Engineer: This site sets greasy, aromatic side chains among charged ones, so a binder has to cover the former without stranding the latter. The target is a restriction endonuclease from an unclassified Candidatus Kentron, possibly just one domain, and the binder is a two-helix miniprotein.

Target: MAKFLPEGESITKCAIQTTNGLKVADVAWASKGFFRHQPLQQDPFEVAPDICAEIVSPGNSAAEMEQKIAAYLQQGALEVWLVDLQGNCRFFNRAGEQNETAFRIIDEACKDLRKDIPR

Starting binder: SRREELERLKRFYKRRMRRLERERRELRRRYGGRDDEEFRREEEELDRALLKTFMDLIGVVVQLRRLQ

Analyst: Every structure and outcome here is a model's prediction, untested by experiment. All swaps are in the binder, and each mutant is built on and compared with the incumbent, the best design so far.

Engineer: Glu21 touches the target's Glu7, Gly8 and Trp29, Arg24 hydrogen-bonds to its Leu5 backbone, Glu44 rests on its Phe4, and Leu57 grazes its Val27. Is binding gained or reduced with Glu21Gln, Arg24Asn, Glu44Asp and Leu57Lys?

Analyst: Reduced, in the prediction, with no reliable placement on the target. Asparagine may be too short for that backbone bond, but no swap is isolated.

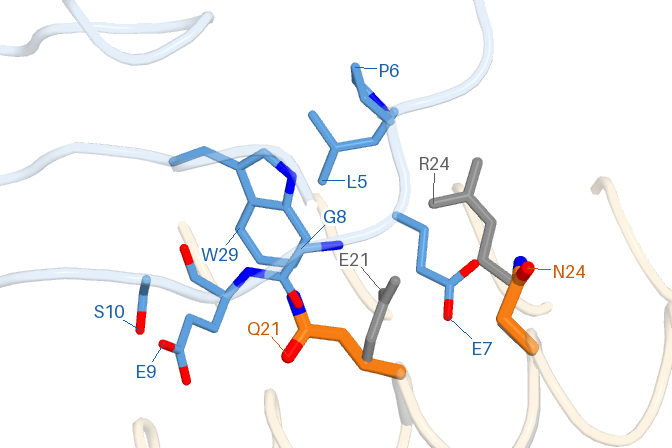
Glu21Gln and Arg24Asn, laid onto the earlier pose near the target's Leu5, Glu7 and Trp29, with old side chains gray, new ones orange and target residues blue. Only one of the repeated predictions is pictured each time, with dashes for its possible hydrogen bonds; the text follows the consensus of the predictions, so the two can differ.

Engineer: What happens with Leu6Phe, Leu9Val, Glu44Arg and Arg66Leu? Leu6 brushes the target's Ile117, Leu9 has no stable partner, Glu44 meets its Phe4, and Arg66 lies against its Leu85.

Analyst: Predicted binding goes down. The docking is too uncertain for contacts to explain why.

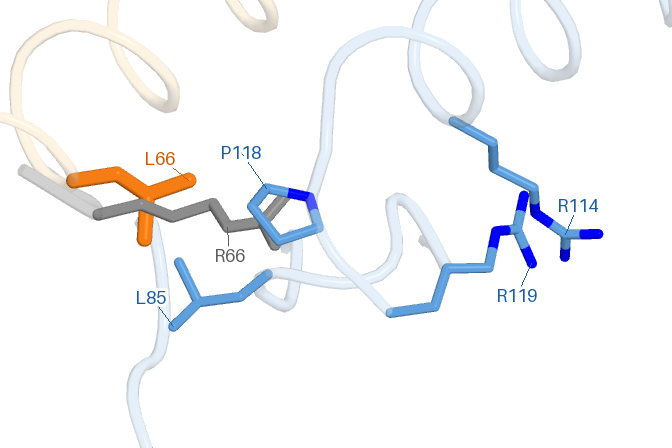
Arg66Leu near the target's Leu85 and Arg119.

Engineer: Lys52 pairs with the target's Asp116, while Phe54 and Ile58 cover its strands around Val27 and Trp81. Do Lys52Val, Phe54Ile and Ile58Phe strengthen, weaken or preserve binding?

Analyst: Weaken it, by this estimate, leaving no trustworthy pose. Moving the aromatic ring along the helix may spoil the fit, though the salt bridge goes too.

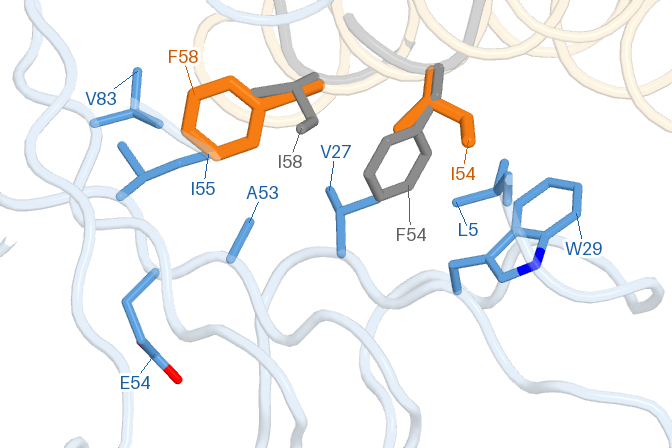
Ile58Phe and Phe54Ile, laid onto the earlier pose by the target's Val27, Trp29 and Val83.

Engineer: Glu43 skims the target's Phe4, Phe54 covers its strands, and Met55 meets its Trp81, Ala109 and Cys110. Gain or loss with Glu43Val, Phe54Ile and Met55Trp?

Analyst: A predicted loss, with placement unresolved. Isoleucine may underfill the ring's space, or tryptophan may crowd a spot suited to flexible methionine.

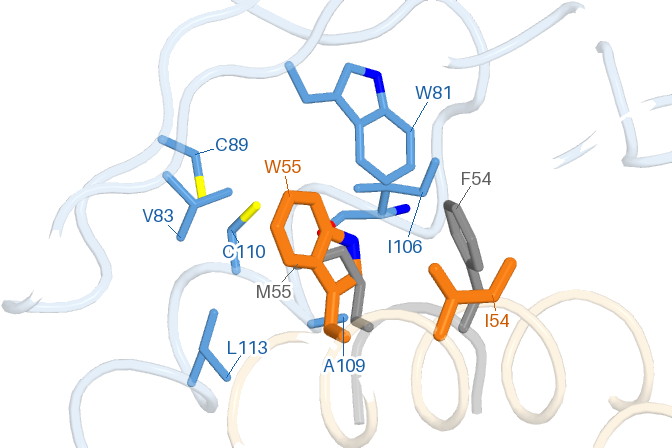
Met55Trp and Phe54Ile with the target's Trp81, Ala109 and Cys110.

Engineer: Gly59 only just reaches the target's Leu113 and Ile117. What does Gly59Val do?

Analyst: It likely lowers binding, and no dependable pose emerges. Valine branches right beside the backbone, which may be awkward at this helical position.

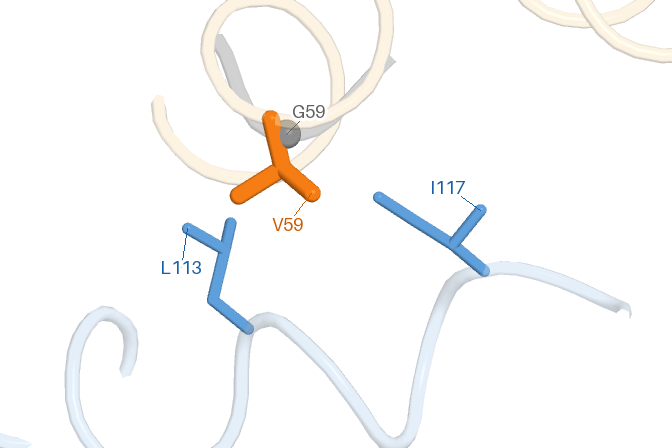
Gly59Val, laid onto the earlier pose beside the target's Leu113 and Ile117.

Engineer: Leu51 sits against the target's Leu5, Ile105 and Ile106, Glu44 against its Phe4, and Gly59 near its Leu113. Your estimate for Glu44Arg, Leu51Gly and Gly59Phe?

Analyst: Much stronger predicted binding, making this the incumbent. Arg44 and Gly51 hardly touch the target, while Phe59 reaches its Gly87. Binder Lys14 and Leu57 now engage target Thr12, although Arg25 loses its salt bridge. Removing bulk at one spot and adding it at another may let the helix seat better, but the credit can't be divided.

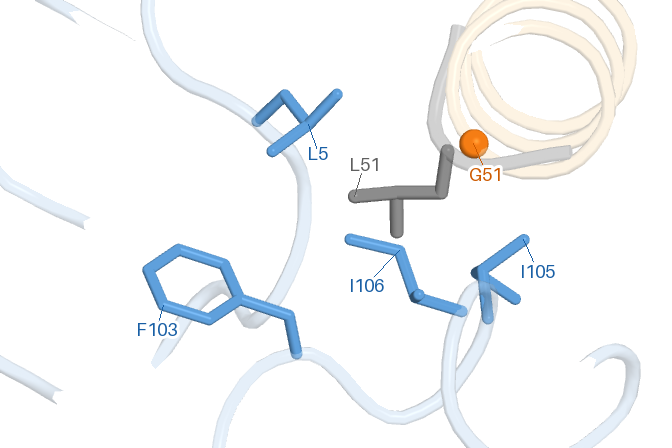
Leu51Gly beside the target's Leu5, Ile105 and Ile106.

Engineer: Next come Leu9Asp, Glu21Arg, Arg25Leu and Arg65Lys. Leu9 is free of the target, Glu21 and Arg25 touch its Glu7, and Arg65 binds its Asp26 and Ile55. Gained or reduced?

Analyst: Sharply reduced, the model says, with no credible docking. Arginine at 21 looks complementary to the target's acid, but its bulk or the accompanying swaps may outweigh that.

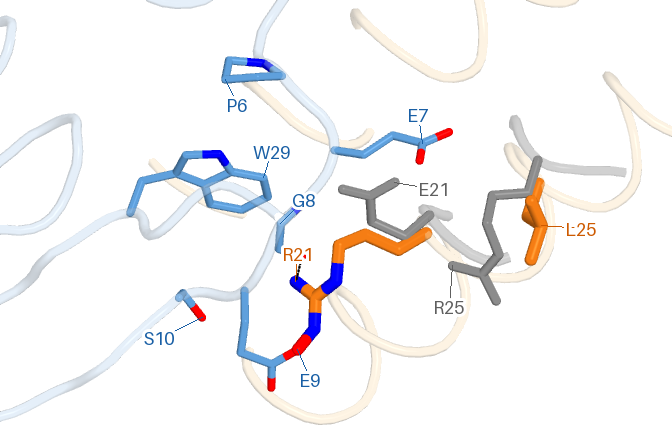
Glu21Arg and Arg25Leu near the target's Glu7, Gly8 and Trp29.

Engineer: Glu21 hydrogen-bonds to the target's Gly8 backbone, close to its Glu7. What happens with Glu21Gln alone?

Analyst: Binding likely goes up, and this becomes the incumbent. Gln21 keeps the backbone bond and contacts target Trp29. Binder Arg18 and Arg25 gain salt bridges to target Glu9 and Glu7, while Arg28 loses one. The amide probably removes repulsion while preserving reach, a benefit not apparent when it came with other swaps.

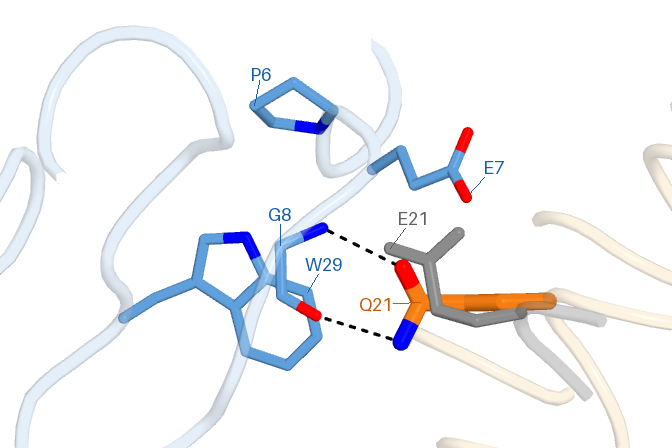
Glu21Gln among the target's Glu7, Gly8 and Trp29.

Engineer: Phe59 now lies on the target's Cys110, Leu113 and Ile117, and Val61 on its Val27 and Ile55. Glu5 and Asp56 make no lasting contact. How do you rate Glu5Asp, Asp56Ser, Phe59Tyr and Val61Met?

Analyst: They strengthen binding, by this estimate, and all carry forward. Tyr59 meets the target's Leu113 and Asp116, and Met61 spans its Thr12, Lys13 and Val27, while Asp5 and Ser56 stay clear. Methionine's reach and tyrosine's polar tip plausibly suit these partly polar edges, though neither is isolated.

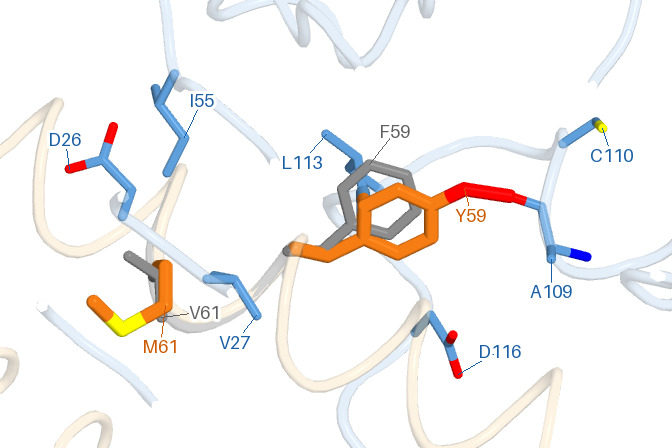
Phe59Tyr and Val61Met with the target's Val27, Leu113 and Asp116.

Engineer: Asp47 touches the target's Phe4, Gly51 grazes its Leu5 and Ile105, and Tyr59 leans on its Leu113 and Asp116. Is binding gained or reduced with Asp47Tyr, Gly51Met and Tyr59Asp?

Analyst: Greatly reduced, in the prediction. Tyr47 adds backbone hydrogen bonds, Met51 reaches the target's Leu5 and Trp81, and Asp59 retains its Leu113. However, binder Leu50 and Phe54 both leave target Leu5. Refilling position 51 may displace them, and an acid probably suits the neighborhood of target Asp116 poorly.

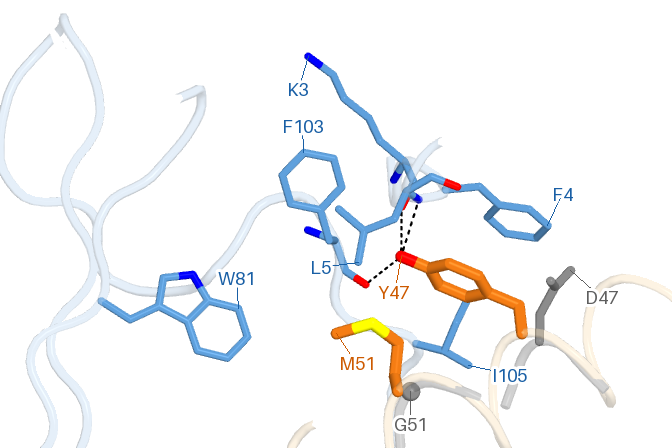
Asp47Tyr and Gly51Met by the target's Phe4, Leu5 and Trp81.

Engineer: What about Leu50Ala, Lys52His, Ile58Leu and Tyr59Trp? Leu50 contacts the target's Leu5, Lys52 is unengaged, Ile58 covers its Val27, Trp81 and Val83, and Tyr59 meets its Leu113 and Asp116.

Analyst: Predicted binding falls steeply. Ala50 loses contact and His52 makes none. Leu58 adds the target's Ile55, and Trp59 trades its Asp116 for Ile117. Binder Lys14, Arg24 and Leu57 also lose contacts, suggesting that the altered shapes disturb seating across both helices.

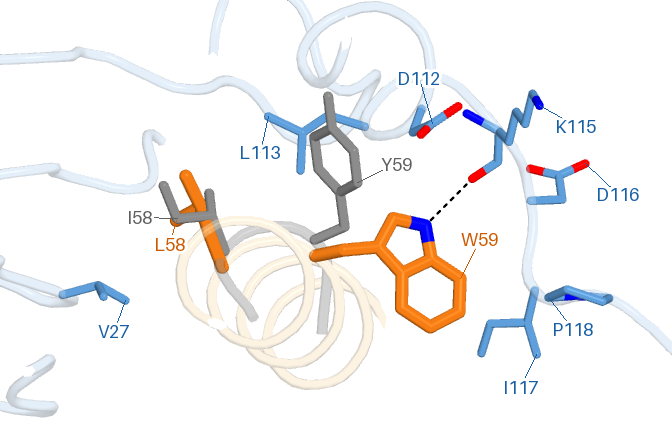
Ile58Leu and Tyr59Trp with the target's Val27, Leu113 and Ile117.

Engineer: Arg18 pairs with the target's Glu9, Leu50 touches its Leu5, and Gln63 brushes its Ile117. Do Arg18Pro, Leu50Ile and Gln63Phe strengthen, weaken or preserve binding?

Analyst: Roughly preserve it, by this estimate, so the incumbent stays. Pro18 drops the salt bridge, Ile50 keeps its contact, and Phe63 covers the target's Ile117 and Pro118. Gains and losses may cancel.

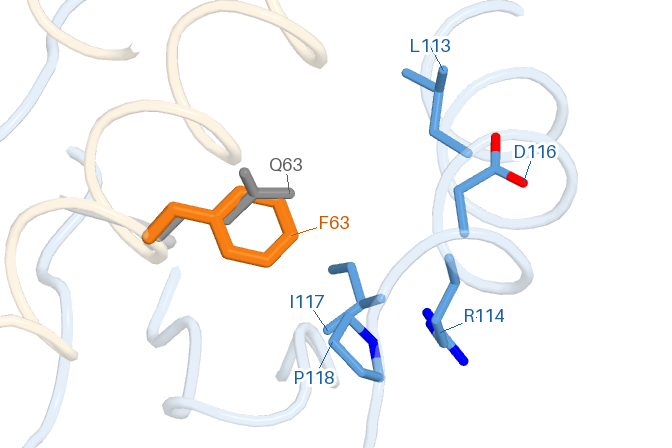
Gln63Phe beside the target's Ile117 and Pro118.

Engineer: Asp47 rests on the target's Phe4, Arg65 binds its Asp26 and Ile55, and Arg66 bonds to its Leu85 backbone. Any gain or loss with Asp47Gln, Arg65Lys and Arg66Gln?

Analyst: Neither; predicted binding is about unchanged. Gln47 adds a bond to the target's Leu5 backbone, and Gln66 keeps only packing. Lys65 retains the salt bridge and backbone bond, so either positive side chain seems to serve.

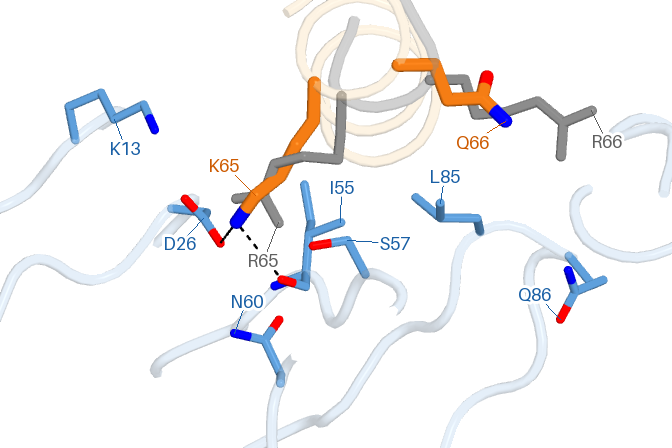
Arg65Lys and Arg66Gln near the target's Asp26, Ile55 and Leu85.

Engineer: Phe12 has no steady partner on the target. What happens with Phe12Tyr?

Analyst: Binding likely stays put. Tyr12 finds no partner either, so its hydroxyl presumably adds little.

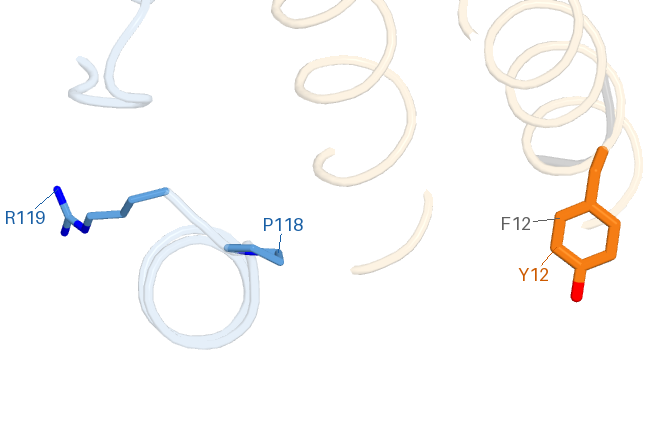
Phe12Tyr with the target's Pro118 and Arg119.

Engineer: Gln21 bonds to the target's Gly8, Phe54 and Ile58 cover its strands, and Gln63 skims its Ile117. Your estimate for Gln21Asn, Phe54Trp, Ile58Trp and Gln63Trp?

Analyst: Far weaker predicted binding, without a convincing pose. Tryptophans on successive helical turns may overfill the interface, and asparagine may fall short of the backbone.

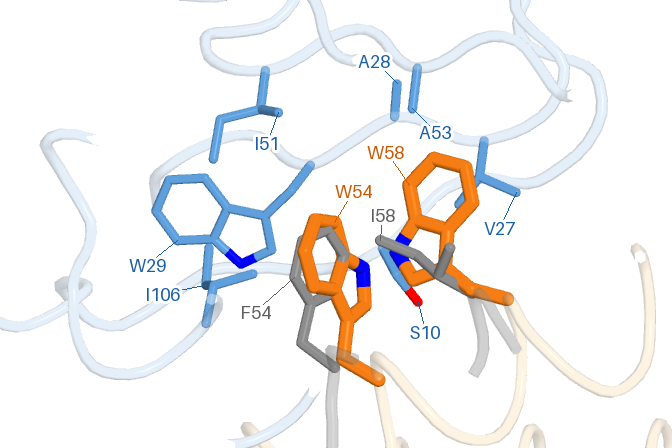
Phe54Trp and Ile58Trp by the target's Val27, Trp29 and Ile51.

Engineer: Phe12 and Leu46 stay off the target, Asp47 touches its Phe4, and Arg65 pairs with its Asp26. Gained or reduced with Phe12Tyr, Leu46Ile, Asp47Gln and Arg65Lys?

Analyst: Neither, to judge by the model. Tyr12 and Ile46 remain unengaged, Gln47 again bonds to target Leu5, and Lys65 keeps arginine's contacts. That lysine now seems an unlikely sole cause of the earlier large loss that included it.

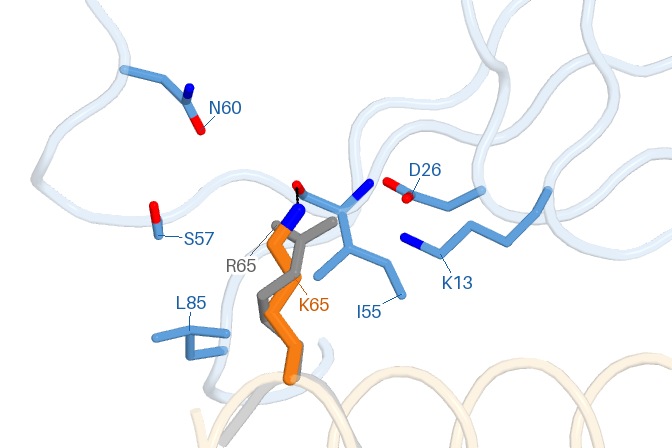
Arg65Lys among the target's Lys13, Asp26 and Ile55.

Engineer: Arg2 is unengaged, Arg18 pairs with the target's Glu9, Arg44 grazes its Phe4, and Arg66 bonds to its Leu85. What follows from Arg2Glu, Arg18His, Arg44Phe and Arg66Tyr?

Analyst: Binding likely holds about level. Glu2 stays free, His18 hydrogen-bonds to target Glu9, Phe44 settles on target Phe4, and Tyr66 gives up the backbone bond. These arginines appear replaceable.

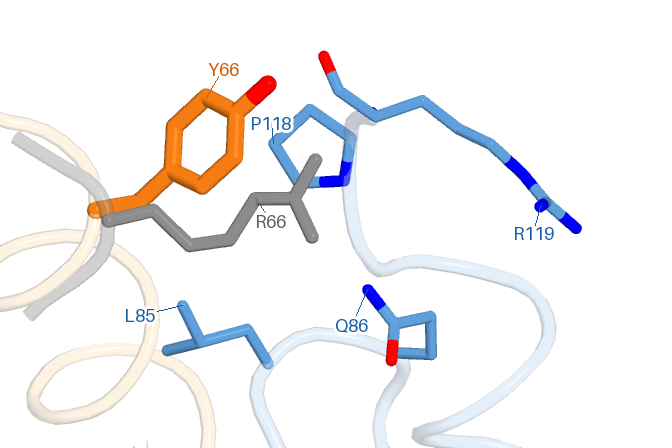
Arg66Tyr near the target's Leu85 and Arg119.

Engineer: Arg25 pairs with the target's Glu7, Arg48 has no stable contact, and Phe54 nestles among its Leu5, Val27, Trp29, Ile51 and Trp81. Do Arg25Met, Arg48His and Phe54Trp strengthen, weaken or preserve binding?

Analyst: Weaken it, by this estimate. Met25 loses the salt bridge, His48 makes only glancing contact, and Trp54 keeps phenylalanine's neighbors. The missing charge pair or a tighter fit could be responsible.

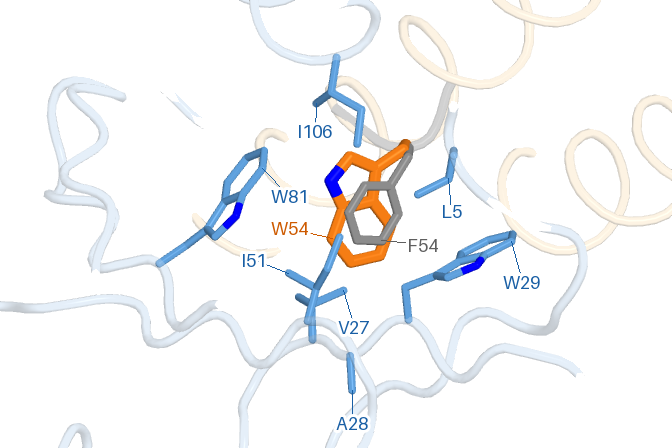
Phe54Trp among the target's Val27, Trp29, Ile51 and Trp81.

Engineer: Arg2 and Leu9 lack partners, Arg24 bonds to the target's Leu5 backbone, and Phe54 fills that same hydrophobic patch. Gain or loss with Arg2Ile, Leu9Val, Arg24Trp and Phe54Ile?

Analyst: A large predicted loss, with no reliable pose. Every mutant replacing Phe54 fares worse, suggesting that its size and flat shape matter, though it never changes alone.

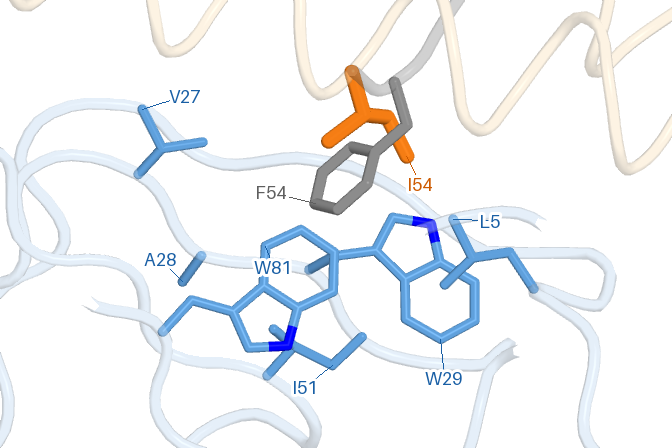
Phe54Ile with the target's Val27, Trp29, Ile51 and Trp81.

Engineer: Which design comes out best?

Analyst: The one carrying Glu5Asp, Glu21Gln, Glu44Arg, Leu51Gly, Asp56Ser, Gly59Tyr and Val61Met. Its interface is confidently modelled, and its predicted binding is far better than the starting binder's.

Final binder: SRREDLERLKRFYKRRMRRLQRERRELRRRYGGRDDEEFRREERELDRALGKTFMSLIYVMVQLRRLQ

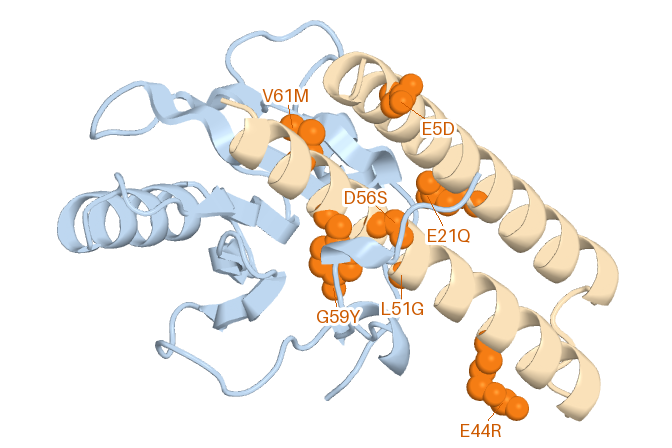
The whole final complex, with the target pale blue, the binder pale orange and side chains that differ from the start as orange spheres.

Engineer: So what does this target want from a binder?

Analyst: The predictions favor a closely fitted hydrophobic center, with Phe54 and Ile58 over the target's strands around Val27 and Trp81, flanked by Leu50, Met55, Leu57, Met61 and Val62. They favor glycine at binder position 51 together with phenylalanine or tyrosine at 59, near target Leu113.

Around that center, they favor neutral Gln21 beside the target's Glu7, the clearest single-swap gain. Binder Arg24 and Arg25 supply a backbone bond and a salt bridge, and arginine or lysine at 65 pairs with target Asp26. Binder positions 12, 18, 44 and 66 look more forgiving.

Avoid an acid at 21 and valine at 59. Resizing Phe54, reshaping Ile58, refilling position 51 or putting aspartate at 59 also looks unfavorable, though that evidence comes from combined swaps.